Nanobody edits against a CutC family protein

A glutamate on one of the target's helices, met by the nanobody's CDR2, is the landmark of this site, which also takes in several arginines and a short proline-rich loop. The target is CutC (family PF03932) from the Bacteroidota/Chlorobiota group, possibly a single domain of it, and the binder is a 121-residue VHH. Every structure here is predicted, and every outcome comes from scoring those modelled interfaces rather than from measurement.

Target sequence: MNILLEIAIDGISEGLAAVRAGADRLEVCSRLDVGGLTPEEKLVQSLRKAMRIPIYCMVRPREGGFVYSPAEFQLMLADVEKFKSWKSDGIVAGFLKADGAIDTAQTIEFVRAAAPLPVTFHRAFDETPDLLHALENVIECGVARILTSGGKANAFAGKYMLRELVLRARERVEILAGGGVRPWNVRRIIDSTGVAEVHSAARDEKGLFQESVVAELRKEIPADKRRSG

Starting nanobody: QVQLVETGGGLVQPGGSLRLSCAASGFDFDYYIMGWARQVPGKGLEWVSYITRLGVSIYQDSVKGRFTISRDNAKSTVYLQMNSLKPEDTAVYYCATGKAALLPSGEASSWGQGTQVTVSS

Predicted complex (target, then binder):
Amino acid sequence: MNILLEIAIDGISEGLAAVRAGADRLEVCSRLDVGGLTPEEKLVQSLRKAMRIPIYCMVRPREGGFVYSPAEFQLMLADVEKFKSWKSDGIVAGFLKADGAIDTAQTIEFVRAAAPLPVTFHRAFDETPDLLHALENVIECGVARILTSGGKANAFAGKYMLRELVLRARERVEILAGGGVRPWNVRRIIDSTGVAEVHSAARDEKGLFQESVVAELRKEIPADKRRSG
Amino acid sequence: QVQLVETGGGLVQPGGSLRLSCAASGFDFDYYIMGWARQVPGKGLEWVSYITRLGVSIYQDSVKGRFTISRDNAKSTVYLQMNSLKPEDTAVYYCATGKAALLPSGEASSWGQGTQVTVSS
């Protein structure tokens, strides 16, 4: 089984280092200290110029919750158009209603605006009151991928729900395991959940990006010979 | 096992129309996103359109307003109505289900046989 390694970054030097160490895809953000916000134009354009692996851009205009006003939502739609013009490969976002349910109306409209770029629904998914119900709602919105810890603080703690999500998805959406994914737990997460993609910010115990963490993750996730087909 | 059989391709003049059909079997069709991808000569595989279980349809920019995807769950069939065809639409068209409808790979064995559409004067 070929497992894809996605690395979240918020700077050009971190992005270059992640690619050197074996990342298959980048999630491009600003302000990873608060979970990732919309990246600046300069970072996205520099990455596009410097590399050919897929880059997926966060659309998240501010800290806090994922209930967006109409005005905020229109700004997010405008950001999608910018990322499409800058040759991004995918878009990352998440939309909830005040009661914590998936905002299907905003999500559908966002997916339509992002086309042809696939949309990843980020960890706002983990804040929903019923992850299996949210799974069906997100699939119906045309979302391509869900970044989730299985509703727990980290993916290892959430591994049983991650397994259930993978089984219930029935190959209709990609489940991307994220939240506390580290070299010492990534193999166990993959083996117990059946996810085909994992996500890490590759930070050390002090919260700093480390190329060596990416390399260690890559070592624990060797390429499968079936990858080439 | 999953089988997807595409039909409806052919030779058509620019500005013309074709309707593609994809008969599906071997899985619970009603639960799955269905879609179309195309292999353009000299280029990789690109998705064209997909439609969710309840009819939310999404299109790549180059076909919006010209192509319409639809599905008939009772017949386990997905359709692609292609109007105002251009030479650039010349390709082998494949239908796909599930993740492949959203994230087509470069591996041709992950779809059916495909149907050739040629737009030429």

Numbering runs sequentially along each chain, not by an antibody scheme. At the start, binder CDR2 lies against target I108, V111, R112, E140 and G142. CDR1 meets target R170 and R172, while CDR3 reaches P118, A144 and E171 to E174. In the framework, binder W47 rests on target A115 and P116, and binder D61 pairs with target K84. Each candidate is made from the running best and compared with it.

Candidate 1. L54R, in CDR2, is predicted to be strongly deleterious. Binder L54 lies against target E140 and hydrogen-bonds to it through the backbone. Arginine might seem a natural partner for glutamate, but the complex can no longer be modelled with confidence. Its charge may be unwelcome beside the site's arginines, though no reliable structure shows the cause.

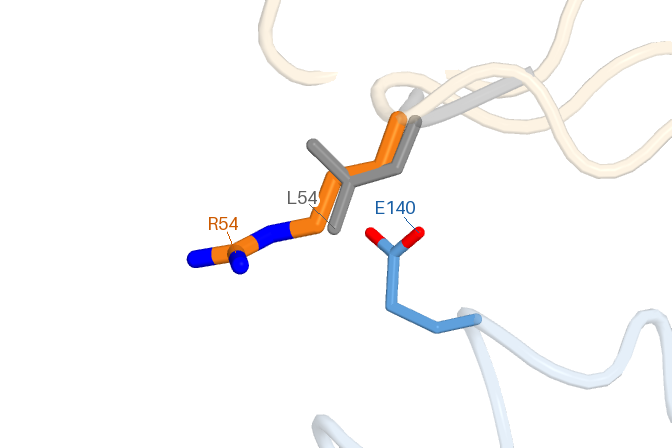
L54R beside target E140, with the old side chain gray, the new one orange and target residues blue. Each close-up shows one of several predicted models, with close polar atoms joined by dashes; the discussion ignores those that don't recur across predictions.

Candidate 2. With L103Q, in CDR3, the modelled interaction gets weaker. The leucine touches target P118 and A144, whereas glutamine keeps only P118. Binder K99 also loses its backbone hydrogen bond to target E171 and its packing on R172 and V173. A polar amide probably suits this nonpolar patch less well.

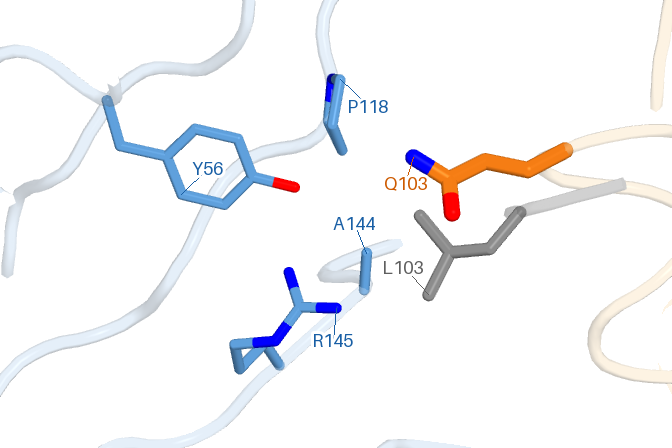
L103Q with target Y56, P118, A144 and R145.

Candidate 3. Predicted binding is much weaker for K99L, also in CDR3. The lysine runs along target E171 to E174, forming salt bridges with both glutamates and a backbone hydrogen bond with E171. With leucine, no reliable pose emerges. A branched hydrophobic side chain may fit poorly among these charged residues.

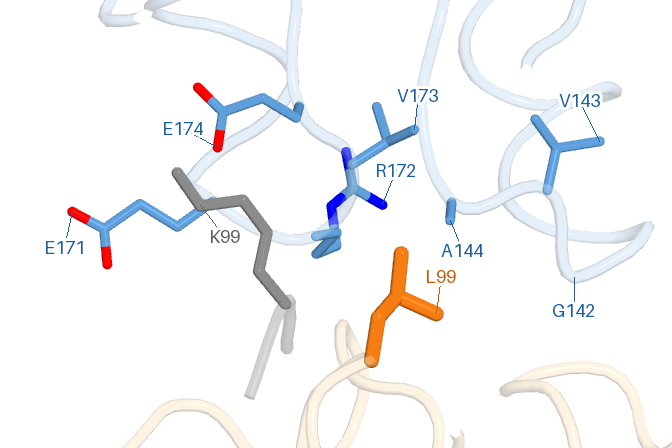
K99L with target G142 to A144 and E171 to E174.

Candidate 4. The CDR2 pair V56L/S57D is inferior by the score. Leucine keeps the valine's contact with target I108 and adds C141, and aspartate retains the serine's backbone hydrogen bond to target R112. Elsewhere, binder I58 loses target V111, binder D61 loses its salt bridge to K84, and binder K99 comes off R172. These losses may outweigh the local gain, but neither edit can be blamed alone.

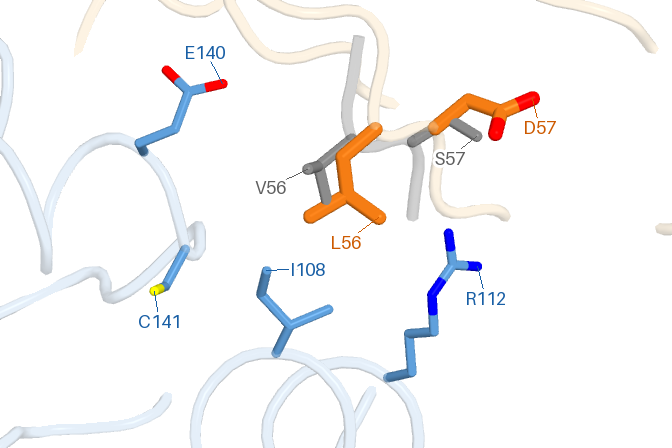
V56L/S57D with target I108, R112, E140 and C141.

Candidate 5. D28R/Y31K, in CDR1, is predicted to be severely damaging. Binder D28 only grazes target R170, and binder Y31 lightly brushes R170 and R172. The edited nanobody has no dependable pose. Removing an acid and placing positive charges beside these arginines suggests repulsion, although the two edits are not separated.

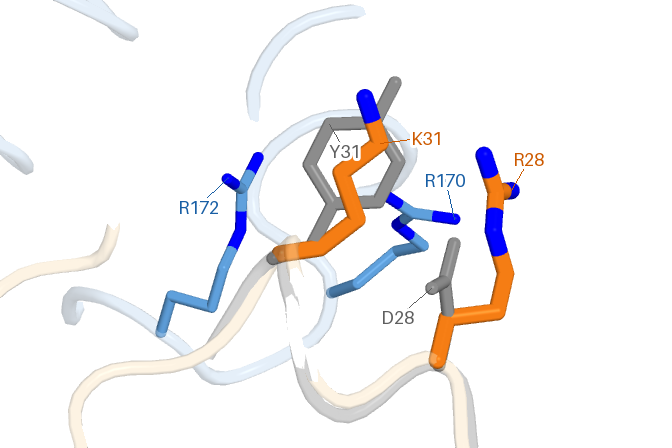
D28R/Y31K near target R170 and R172.

Candidate 6. Y59V, in CDR2, makes the modelled interaction weaker. The tyrosine has only a glancing contact with target A115, and valine has no consistent contact with the target. So small a change does little to explain the result; the ring may help support the nanobody's own structure.

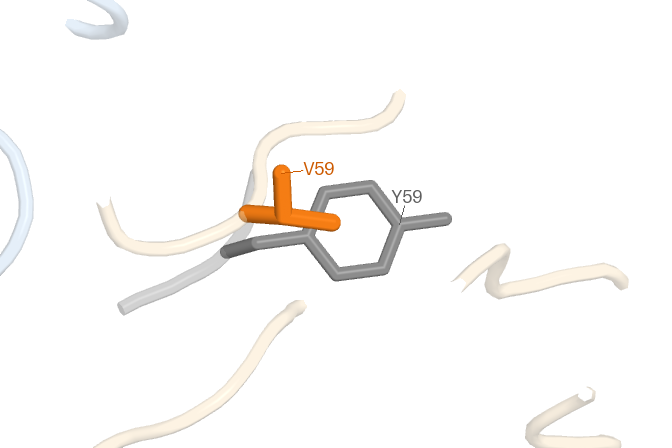
Y59V, with no target residue close enough to be drawn.

Candidate 7. L102V, in CDR3, is predicted to be beneficial. Valine sits on target A144 just as leucine does, while binder framework residue K64 gains a hydrogen bond to the backbone of target R112. The shorter side chain may let the nanobody settle a little differently, but the link to that distant bond is uncertain. This candidate becomes the running best.

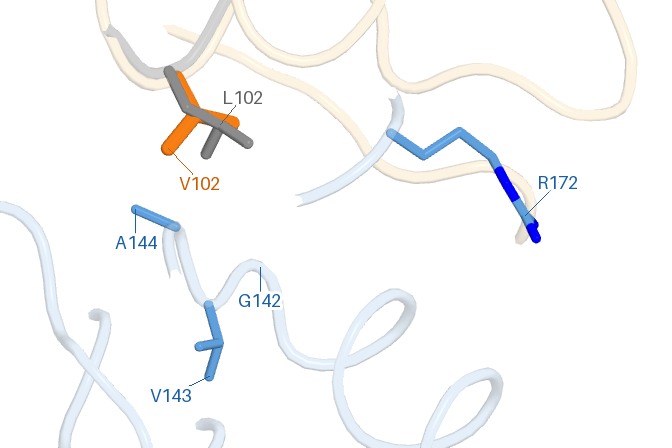
L102V with target G142, V143, A144 and R172.

Candidate 8. The CDR3 pair K99R/L103I is far inferior by the score. In the running best, binder K99 bridges to target E171 and E174, and binder L103 covers P118 and A144. The edits preserve charge and hydrophobicity, respectively, yet the model finds no convincing pose. The bulkier guanidinium, the isoleucine's branch near the backbone, or both may be hard to accommodate.

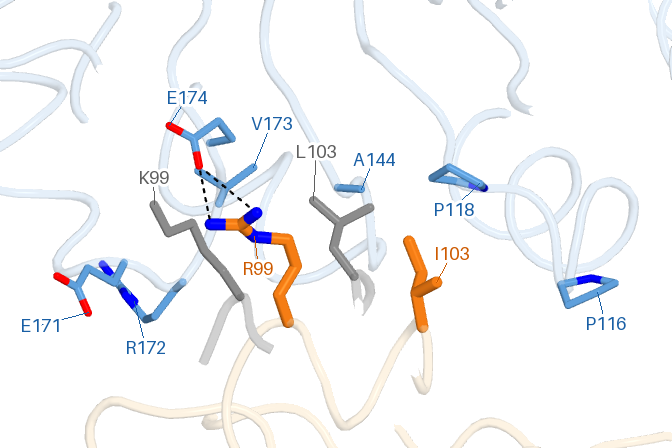
K99R/L103I with target P116, P118, A144 and E171 to E174.

Candidate 9. Predicted binding is stronger with Y31F, in CDR1. Where tyrosine only skims target R170 and R172, phenylalanine packs against both. Arginine offers a flat guanidinium and an aliphatic stem to an aromatic ring, and dropping the hydroxyl plausibly lets this ring lie closer. Y31F joins L102V in the running best.

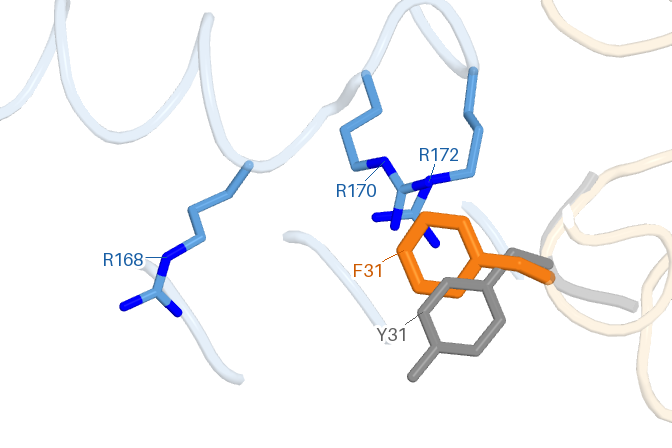
Y31F with target R168, R170 and R172.

Candidate 10. D28S, in CDR1, is predicted to be deleterious. Aspartate and serine both make only marginal contact with target R170, so the contacts do not account for the difference. The negative charge may attract the arginine from a distance, which would also fit the outcome of D28R/Y31K.

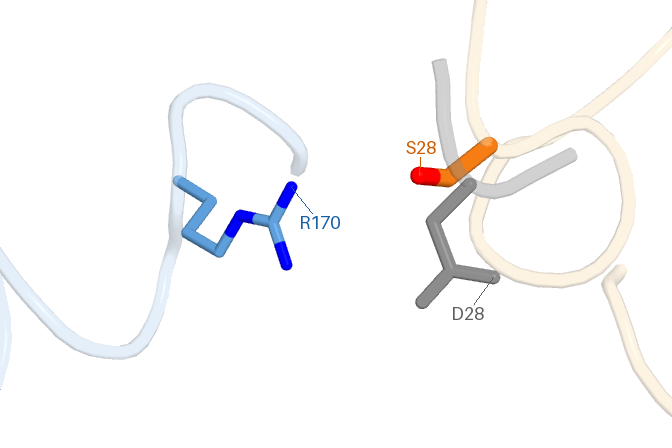
D28S near target R170.

Candidate 11. For Y50Q, in CDR2, predicted binding is weaker. Tyrosine both hydrogen-bonds to the backbone of target G142 and lies against that residue; glutamine keeps the bond but loses the packing. Glycine leaves its backbone exposed, and a broad ring probably covers it better than a flexible amide.

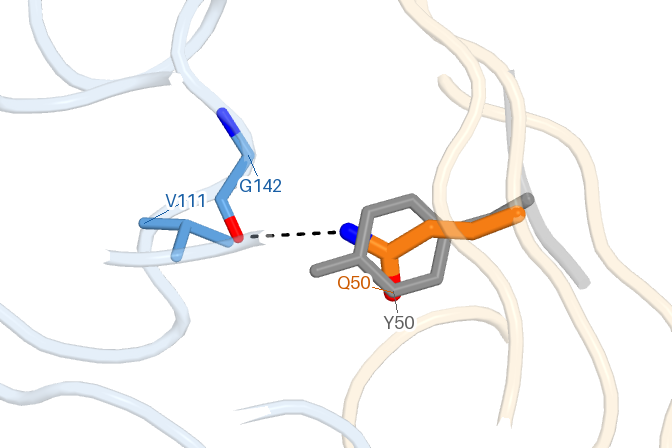
Y50Q with target V111 and G142.

Candidate 12. P104L, in CDR3, is predicted to be advantageous. The proline makes no lasting contact with the target, whereas leucine reaches target P116 and P118. Binder A100 also comes to rest on target A144. The target's proline rings offer a nonpolar surface suited to leucine, and removing the binder's proline may free the loop to adjust. The edit is carried forward.

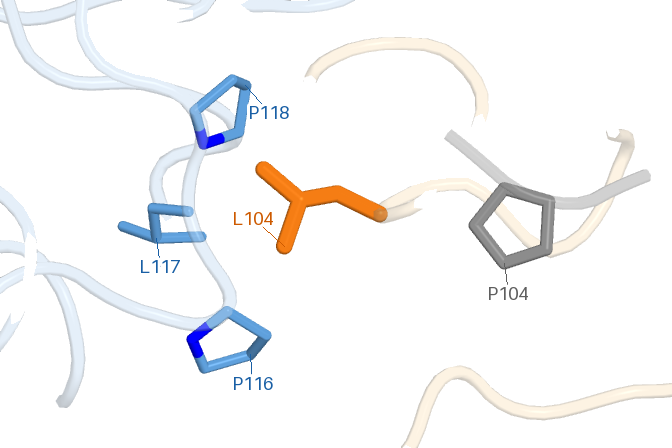
P104L with target P116, L117 and P118, the old binder laid onto the new pose.

Candidate 13. The modelled interaction gets stronger with K99S/A100P, in CDR3. Serine keeps the lysine's contact with target R172 but gives up its packing on E171 and the salt bridges to E171 and E174. Proline extends the alanine's contact with target A144 to G142 and V143. Binder Y32 now hydrogen-bonds to target R170 itself instead of its backbone.

The salt bridges are thus dispensable in this setting. A small polar residue may fit where leucine and arginine appear not to, while proline may add packing and stiffen the loop. Neither edit is tested alone, so they share the credit, and both enter the running best.

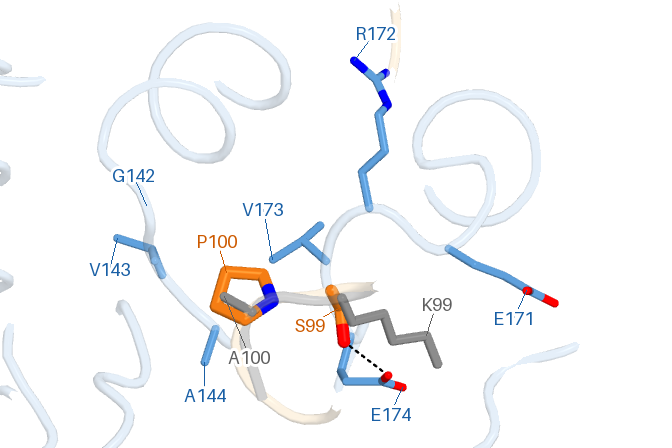
K99S/A100P with target G142 to A144 and E171 to E174.

Candidate 14. G55I, in CDR2, is inferior by the score. Glycine sits at the fringe of target E140, and isoleucine makes no consistent target contact. The contacts say little here, but the loop may need a backbone shape that glycine adopts more easily than a branched residue.

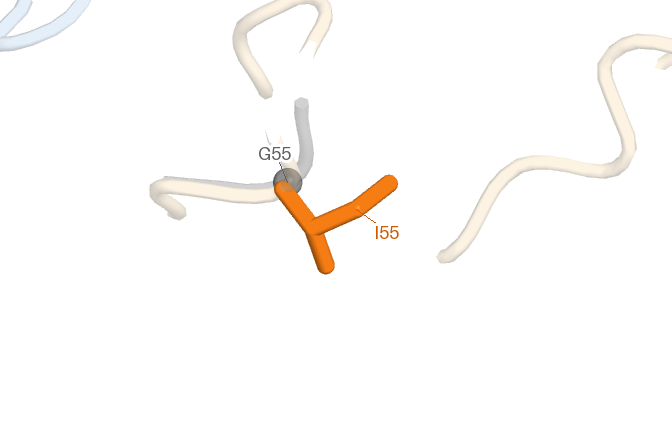
G55I, with no target residue close enough to be drawn.

Candidate 15. F31W, in CDR1, is predicted to be neutral. Tryptophan lies against target R170 and R172 as phenylalanine does, and binder Y32 gains packing on R170. The smaller ring seems to supply what this surface rewards already, and the running best keeps F31.

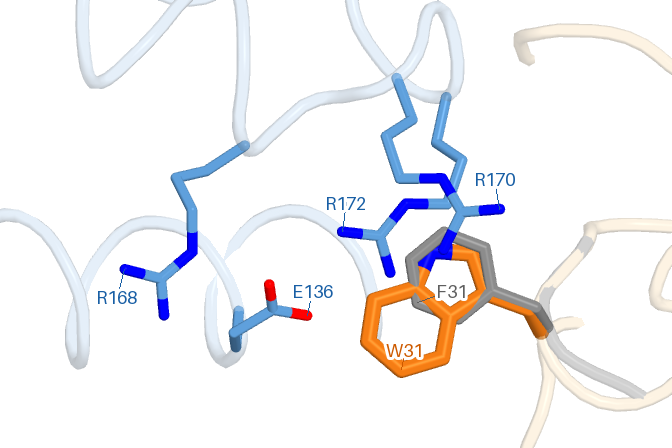
F31W with target E136, R168, R170 and R172.

The best design overall is candidate 13, carrying Y31F/K99S/A100P/L102V/P104L. Its interface is modelled with confidence, and its predicted binding is much stronger than that of the starting nanobody.

Final nanobody: QVQLVETGGGLVQPGGSLRLSCAASGFDFDFYIMGWARQVPGKGLEWVSYITRLGVSIYQDSVKGRFTISRDNAKSTVYLQMNSLKPEDTAVYYCATGSPAVLLSGEASSWGQGTQVTVSS

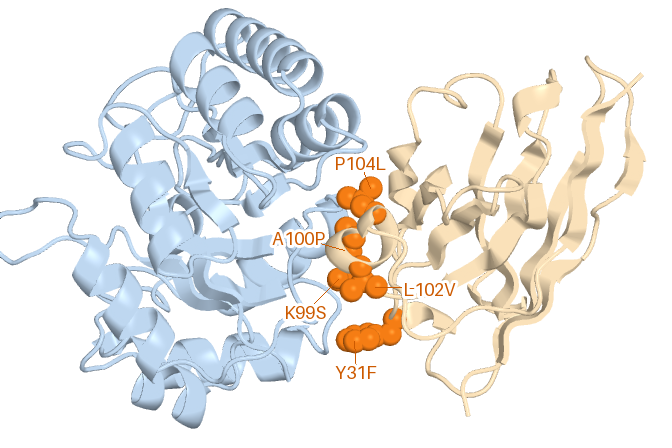
The whole final complex, with the target pale blue, the binder pale orange and side chains that differ from the start as orange spheres.

The predictions favor keeping the original CDR2: Y50 on target G142, T52 and L54 at E140, V56 on I108, and S57 and I58 at R112, with G55 and Y59 left intact. The framework adds W47 on target A115 and P116, D61 at K84, and K64 at the R112 backbone. Facing target R170 and R172, the models prefer phenylalanine or tryptophan at binder position 31, alongside Y32 and an acidic residue at 28.

In CDR3, the predictions favor shape and nonpolar packing: serine with proline at 99 and 100 against target R172 and G142 to A144, valine at 102, leucine retained at 103, and leucine at 104 on target P116 and P118. They argue against added positive charge in CDR1 or at 54, glutamine at 50 or 103, leucine at 99, and the pairs V56L/S57D and K99R/L103I.